Changing a nanobody against the quinol monooxygenase YgiN

The starting design was a 115-residue nanobody with no well-defined position on its target, the quinol monooxygenase YgiN from Pseudomonadota. Structures and outcomes here were all computed, so any statement about binding is a prediction from a modeled interface, not a measurement.

The target sequence: MIHVLAIITTKPGQRDTVLDAFRANVPAVHAEEGCIEYGAAIDTDGVGPIQAPLGPDTFVVVEKWASLDALKAHAAAPHMAAYGARTKEHIVSRVIHVLSPT

The starting nanobody: EVQLVESGGGLVQAGESLRLSCAASGSSLSFIMMGWYRQPPGKQREGVAAINSDGSPNYAESVKGRFAISKANAKNTVYLQMNSLRPEDTAVYYCKVSSDDDYYWGQGTQVTVSS

In silico complex, binder last:
């Protein structure tokens, strides 16, 4: 089991544009062998002081993969290359955490 | 353990509609992601539609506006409403569901759209 948190920051005001491209790619990702979870999340409103906000131009991709080999195949998939090309001009940064459950 | 059974496939004419269903049997599970996928004749399996646990849907561009995914959590069932069918929609349609630590494929149901 591999968990991934990918923290994606877009240019100001471009988060919805990137999220649209992300959502169009989800059916292809979910069809990959070993994909258990793949979806985007943003700040929840009204949480209060415990929250460290991501901000209005950031979203997190929350992922689970059956194996590291599945994650590596995902990173190499043609639909991921196409998604990357469609979105690269809108993205300022990616911070990717690849994690193992304890 | 989870078993998935697709149904609702068949032979239809272009422009008609079909509704596919996928029922999960066995243990009661909370599904994180549910989706429909298809394998056209002689081609690789491709994604069609997916729905998250909060009910938000995602669609491939080729079916957007024609297909609708939905779920009935109380029945552990996901549906695909396929409207305005075209011959290029001909494929074996599979469902997939994910739980917290595993995923499951259905056996597939044939959809054939004649001109």
């Amino acid at each position: 089991m591999i968990h991934v948190l990918a923290i994606i920051t877009t240019k100001p005001g471009q988060r919805d544009t990137v999220l649209d491209a992300f959502r169009a790619n989800v059916p292809a990702v979910h069809a990959e062998e070993g994909c258990i979870e793949y979806g985007a999340a943003i700040d929840t409103d009204g949480v209060g002081p415990i929250q460290a906000p991501l901000g209005p131009d950031t979203f997190v991709v929350v992922e689970k993969w059956a194996s590291l080999d599945a994650l590596k195949a995902h990173a190499a998939a043609p639909h991921m290359a196409a998604y990357g090309a469609r979105t690269k001009e809108h993205i300022v940064s990616r911070v990717i955490h690849v994690l193992s459950p304890t | 353990e989870v078993q998935l059974v697709e149904s609702g496939g068949g032979l239809v004419q272009a422009g008609e509609s079909l509704r596919l269903s996928c029922a999960a049997s066995g243990s009661s599970l909370s599904f994180i992601m549910m989706g429909w996928y298809r394998q056209p004749p002689g081609k690789q399996r491709e994604g069609v539609a997916a729905i998250n646990s909060d009910g938000s849907p995602n669609y491939a561009e080729s079916v957007k506006g024609r297909f609708a995914i939905s779920k009935a959590n109380a029945k552990n069932t996901v549906y695909l409403q396929m409207n305005s069918l075209r011959p290029e929609d001909t494929a074996v349609y599979y469902c997939k569901v994910s739980s917290d630590d595993d995923y499951y494929w259905g056996q597939g149901t044939q959809v054939t759209v004649s001109s």

Residues are numbered sequentially along each chain, not by an antibody scheme. Each mutant was made from the working design, meaning the best one so far, and compared with it.

The first mutant, S98E+D101G, changed the nanobody's CDR3 loop, where neither Ser98 nor Asp101 had a known partner on the target. The predicted effect was negative. The pair moved an acidic group along the loop and added a flexible glycine, but with the pose still uncertain, no contacts explained the decline.

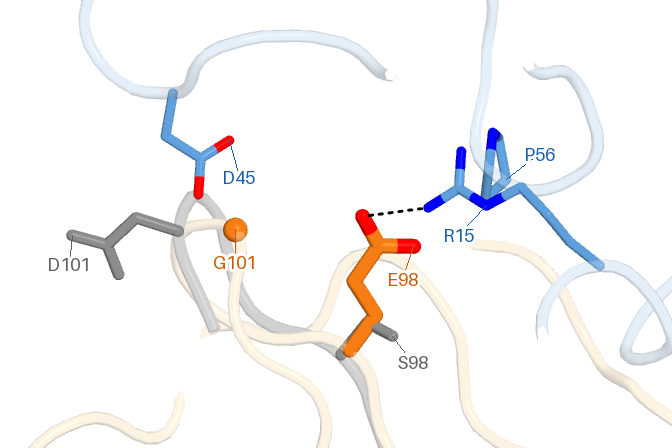
S98E+D101G near target Arg15, Asp45 and Pro56, with the old binder overlaid on the new pose, old side chains in gray, new ones in orange and target residues in blue. Throughout, dashed lines are the polar contacts of just the one model drawn; the text goes by what most predictions agree on, which may be fewer bonds.

G35W+D102V replaced Gly35 in CDR1 and Asp102 in CDR3, neither with established contacts. This had a negative predicted effect. The added hydrophobic bulk brought no settled pose, and neither change could be blamed individually.

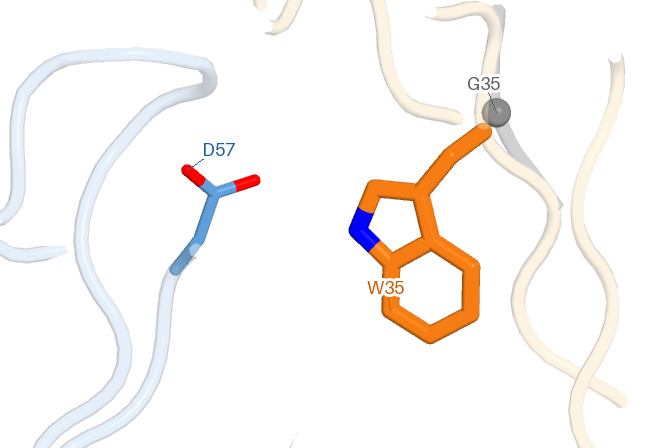
G35W near target Asp57, with the old binder overlaid on the new pose.

S98T added just a methyl group to Ser98, which had no defined contacts. The predicted effect came out negative. Threonine kept the hydroxyl, but the nanobody's placement remained too doubtful to show why it fared worse.

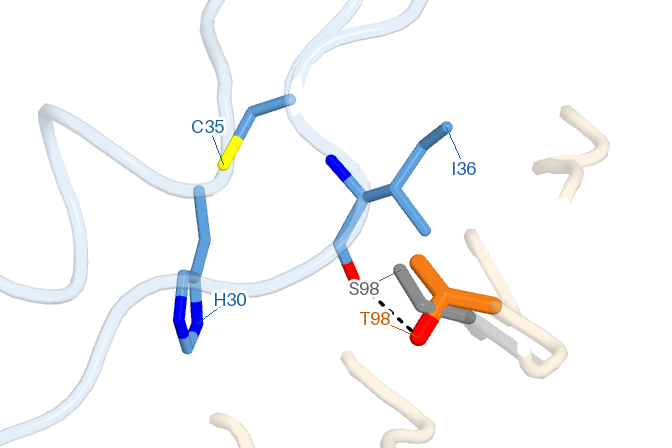
S98T with target His30, Cys35 and Ile36.

D101K reversed the charge of Asp101, another CDR3 residue without an assigned partner. The predicted effect was essentially neutral. The pose stayed unresolved, so charge here seemed to matter little in this design, and the change was not kept.

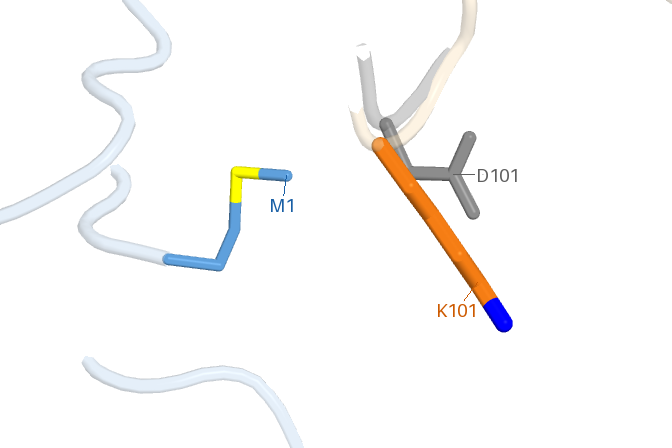
D101K with target Met1.

Next, S99A+Y103M removed a hydroxyl from Ser99 and the aromatic ring from Tyr103, both in CDR3 and without known contacts. Their joint predicted effect was negative. No reliable interface emerged to suggest a reason.

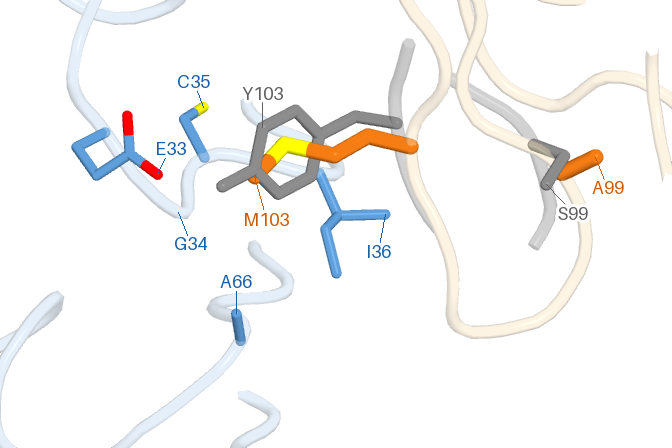
S99A+Y103M with target Glu33, Gly34, Cys35, Ile36 and Ala66.

S98Q+Y103H put a longer polar side chain in place of Ser98 and a smaller ring in place of Tyr103, again with no established contacts to lose. The predicted effect was negative here too, and the uncertain pose left it unexplained.

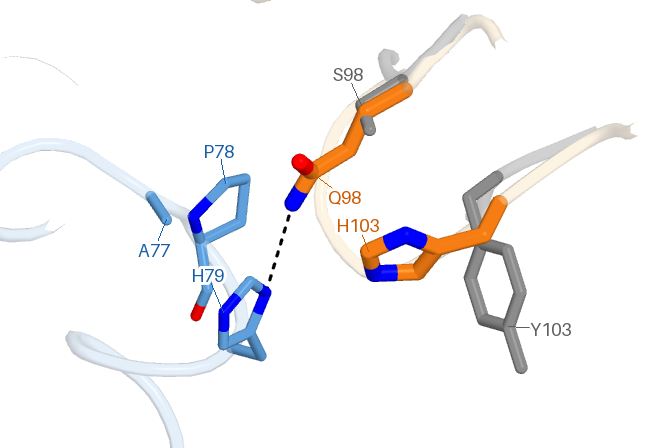
S98Q+Y103H near target Ala77, Pro78 and His79, with the old binder overlaid on the new pose.

S98L swapped the small, polar Ser98, still without a defined partner, for a bulky hydrophobic residue. For this mutant the predicted effect was negative. Leucine gained no dependable contact, and the starting sequence remained the working design.

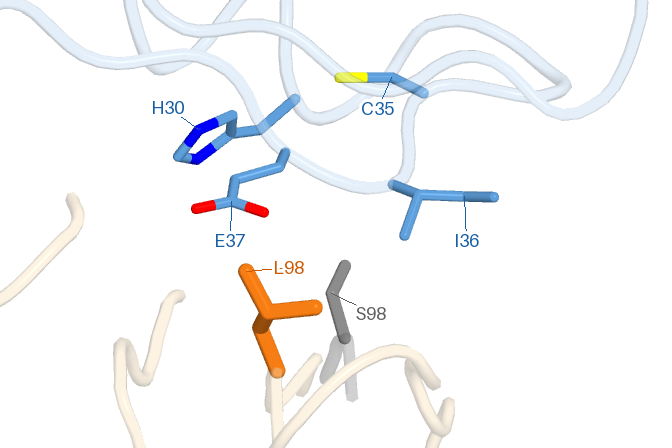
S98L with target His30, Cys35, Ile36 and Glu37.

Y59M+D101E exchanged Tyr59 in CDR2 for a flexible methionine and lengthened Asp101 by one carbon. Neither old residue had known contacts. The predicted effect was positive, and this mutant became the working design.

The nanobody now had a defined pose. Its Met59 grazed Arg23, Ala24 and Pro27 on a target helix, while its Glu101 rested against target Met1. Such modest contacts did not readily explain the gain, and the two changes could not be separated. They may have favored an arrangement in which other nanobody residues did most of the work.

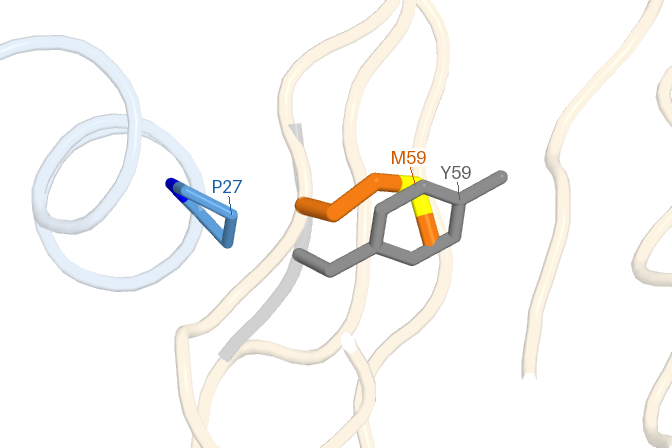
Y59M with target Pro27.

S98T+D102N altered two CDR3 residues in this new setting. Ser98 hydrogen-bonded to target His30 and to the backbone of Ile36, and also packed against Ile36, a strand residue that Asp102 only brushed. The predicted effect was strongly negative. The defined pose disappeared, though this pair alone could not show which change was responsible.

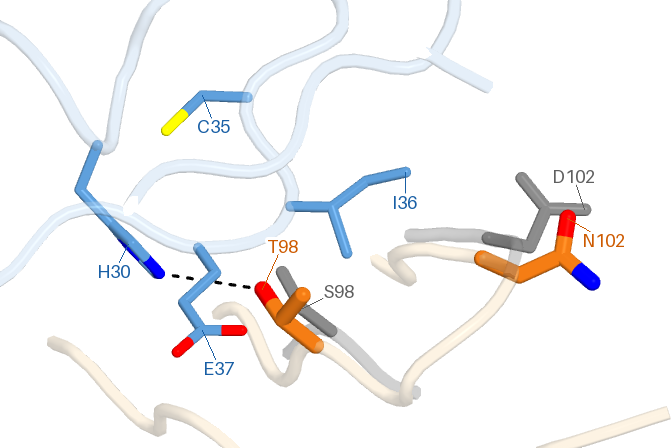
S98T+D102N with target His30, Cys35, Ile36 and Glu37.

S98T was then made by itself, at the serine that contacted target His30 and Ile36. Its predicted effect was also strongly negative, so this one change was enough to lose the pose. Because threonine retains a hydroxyl, a likely explanation was that its branching methyl crowded the close approach to the target strand or turned the hydroxyl away.

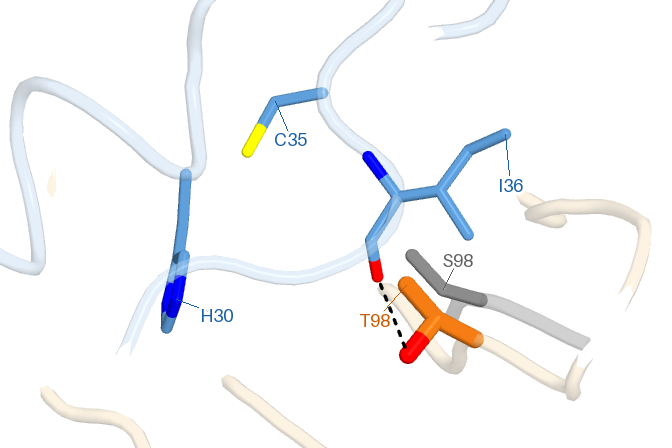
S98T with target His30, Cys35 and Ile36.

S98T+E101A combined that change at Ser98, the partner of target His30 and Ile36, with trimming Glu101, which lay against target Met1. The result was a large negative predicted effect and no clear pose. Alanine did not rescue the threonine, and any cost of its own was hidden.

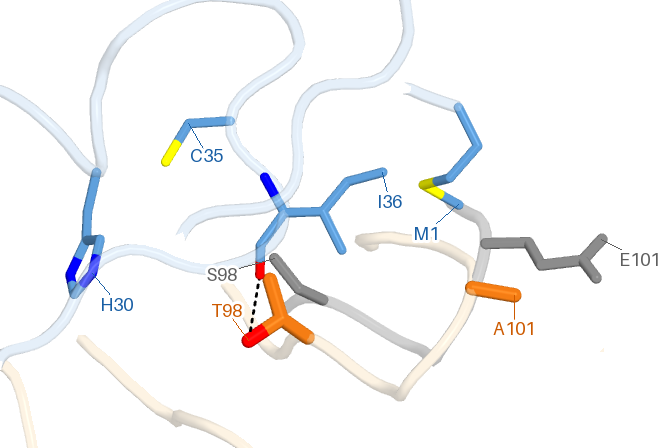
S98T+E101A with target Met1, His30, Cys35 and Ile36.

N58V changed Asn58 in CDR2, which packed against Val26 and Pro27 on the target helix. The predicted effect was sharply negative, and the nanobody lost its defined position. Valine might seem a natural partner for those nonpolar residues, but the fit probably depended on asparagine's particular shape or polar amide, rather than simply on hydrophobic surface.

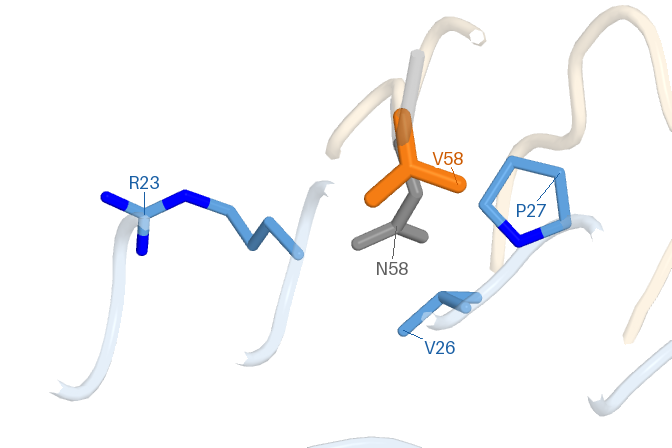
N58V with target Arg23, Val26 and Pro27.

S98A+D100N removed the Ser98 hydroxyl beside target His30 and Ile36 and neutralized Asp100 in CDR3. That aspartate had formed a salt bridge and a backbone hydrogen bond with Lys64 on a target strand. Together they had a strongly negative predicted effect, with no reliable pose left. Alanine has no side-chain hydrogen bonds to offer and asparagine cannot form a salt bridge, so either loss, or both, could have mattered.

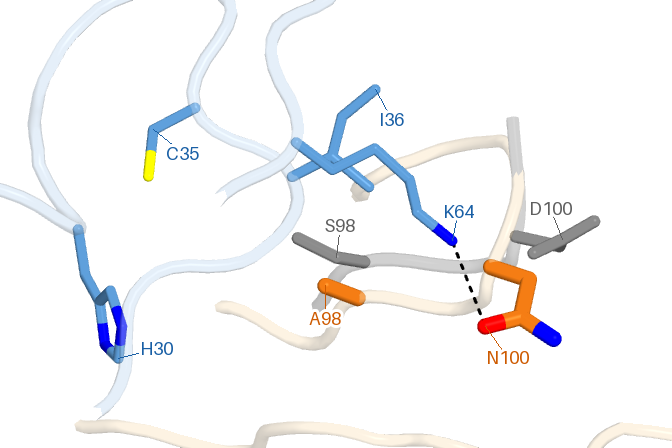
S98A+D100N with target His30, Cys35, Ile36 and Lys64.

S56R+D100E enlarged Ser56 in CDR2, which had no consistent target contact, and lengthened Asp100, the partner of target Lys64. The predicted effect was positive, and both changes joined the working design.

Glu100 preserved the salt bridge and the backbone hydrogen bond. The nanobody's Arg56 packed against target Arg23, and its Asn58 now reached Arg23 as well. Neighboring arginines repel electrostatically, but their flat ends can stack, so extra packing may have offset the like charges. The longer acid might instead have suited Lys64 better, and neither change was tested alone.

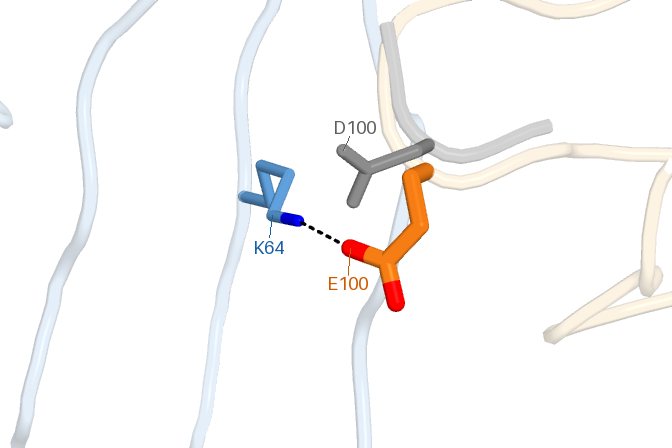
D100E with target Lys64.

N58Y+S98A put a large ring in place of Asn58, which sat against target Arg23, Val26 and Pro27, and removed the hydroxyl of Ser98 beside His30 and Ile36. A strongly negative predicted effect followed, and the pose was lost. Tyrosine may have matched the helix poorly, as valine apparently had, but the loss of the serine could equally have been responsible.

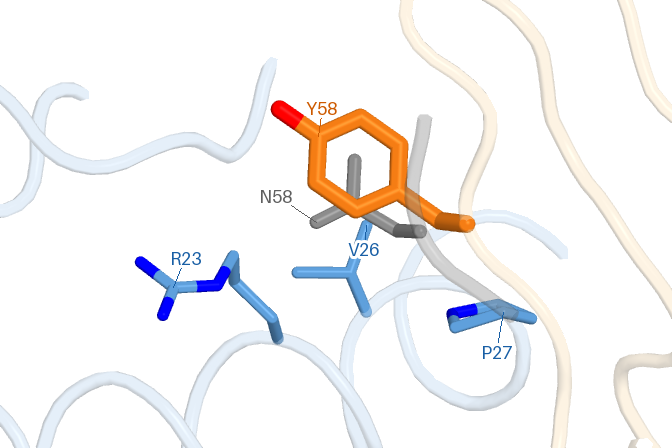
N58Y with target Arg23, Val26 and Pro27.

Y103Q replaced Tyr103 in CDR3, which hydrogen-bonded to Glu33 and the backbone of Gly34 in a target loop and packed against Gly34. The predicted effect was strongly positive, and the change was carried into the working design.

Gln103 kept both hydrogen bonds and packed against Glu33 instead. The nanobody's framework also gained contacts: Arg45 hydrogen-bonded to the backbone of target Ala31, and Trp105 packed against Glu32 and Glu33. In exchange, its Tyr37 lost contact with target His30, and Ser98 gave up its hydrogen bond to that histidine.

A slimmer side chain with the same polar partners probably let the framework settle closer to the loop. Smaller size alone was not shown to help, since methionine and histidine here had appeared in poorer mutants, although those carried second changes and lacked a defined pose.

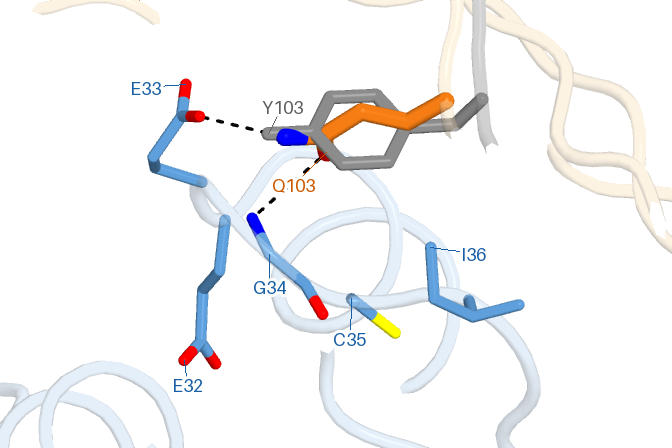
Y103Q with target Glu32, Glu33, Gly34, Cys35 and Ile36.

K96R+S98G changed two CDR3 residues at the center of the interface. Lys96 hydrogen-bonded to the backbone of target His30, Glu32 and Cys35 and packed against His30, while Ser98 bonded to the Ile36 backbone and packed against that residue. The predicted effect was heavily negative, leaving no dependable pose. Arginine kept the charge, but its broad, flat end may not have fitted where lysine's compact amine did. Glycine could also have loosened the loop, so the cause remained shared or uncertain.

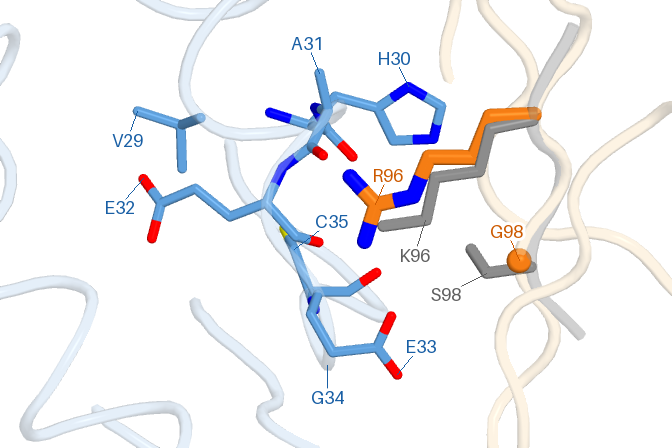
K96R+S98G overlaid on the earlier design's pose, with target residues Val29 through Cys35.

N52L+D102N replaced Asn52 in CDR2, which had no consistent target contact, and Asp102, which lightly touched target Ile36. The predicted effect was strongly negative, and the pose again became uncertain. Their sparse contacts did not explain this, though either residue might have supported the shape of its own loop.

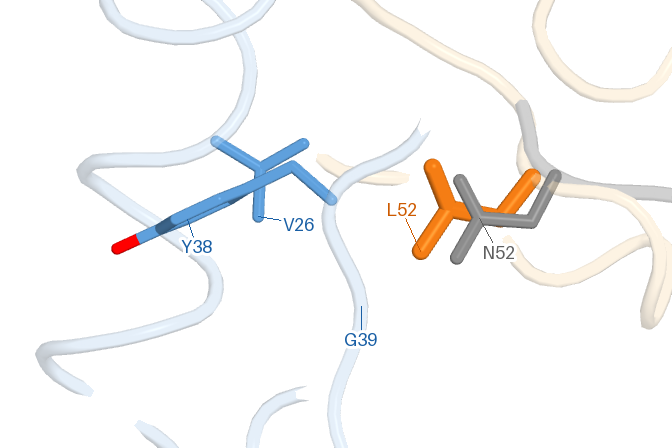
N52L with target Val26, Tyr38 and Gly39.

The best design overall therefore carried S56R+Y59M+D100E+D101E+Y103Q. It had a confidently modeled interface, and the predicted effect relative to the start was strongly positive.

Its sequence: EVQLVESGGGLVQAGESLRLSCAASGSSLSFIMMGWYRQPPGKQREGVAAINSDGRPNMAESVKGRFAISKANAKNTVYLQMNSLRPEDTAVYYCKVSSEEDQYWGQGTQVTVSS

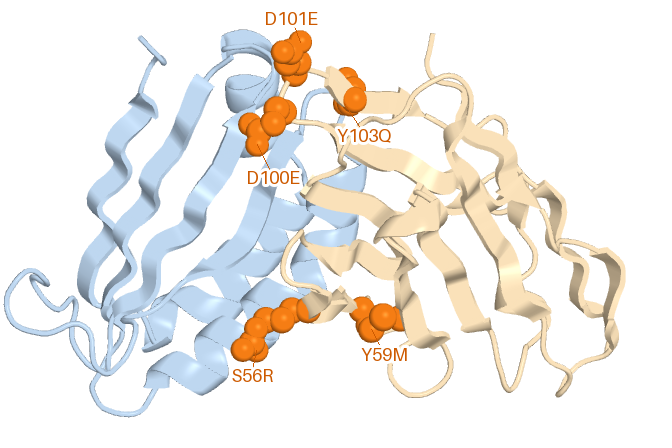
The whole final complex, with the target in pale blue, the nanobody in pale orange and side chains that differ from the start as orange spheres.

On this target, the predictions favored a binder covering the helix from Arg23 to Ala31, the following loop, and the strand from Ile36 to Tyr38. The central contacts were polar and directed largely at target backbone. They suited a nanobody with lysine at 96 reaching His30, Glu32 and Cys35, a small serine at 98 against Ile36, and glutamine at 103 meeting Glu33 and Gly34. An acid at 100 paired with target Lys64, with either aspartate or glutamate making the salt bridge.

Around that center, the favored design used the nanobody's Asn58 against the helix, Ile32 against target Glu37, Met33 against His30, Glu37 and Tyr38, and Ala50 against His30. Its framework residues Tyr37, Arg45 and Trp105 covered the target from Ala31 to Glu33. Apart from Asn58, these were never varied, so their best side chains remained unknown. Arg56, Met59 and Glu101 arrived in successful pairs but were not among the main final contacts.

The predictions argued most clearly against threonine or leucine at 98, valine at 58, and keeping the bulky tyrosine at 103. With less certainty, because the changes came in pairs, they also discouraged other replacements of Ser98, tyrosine at 58, arginine at 96 and removing the charge at 100. Overall, they favored closely fitting polar side chains over added hydrophobic bulk.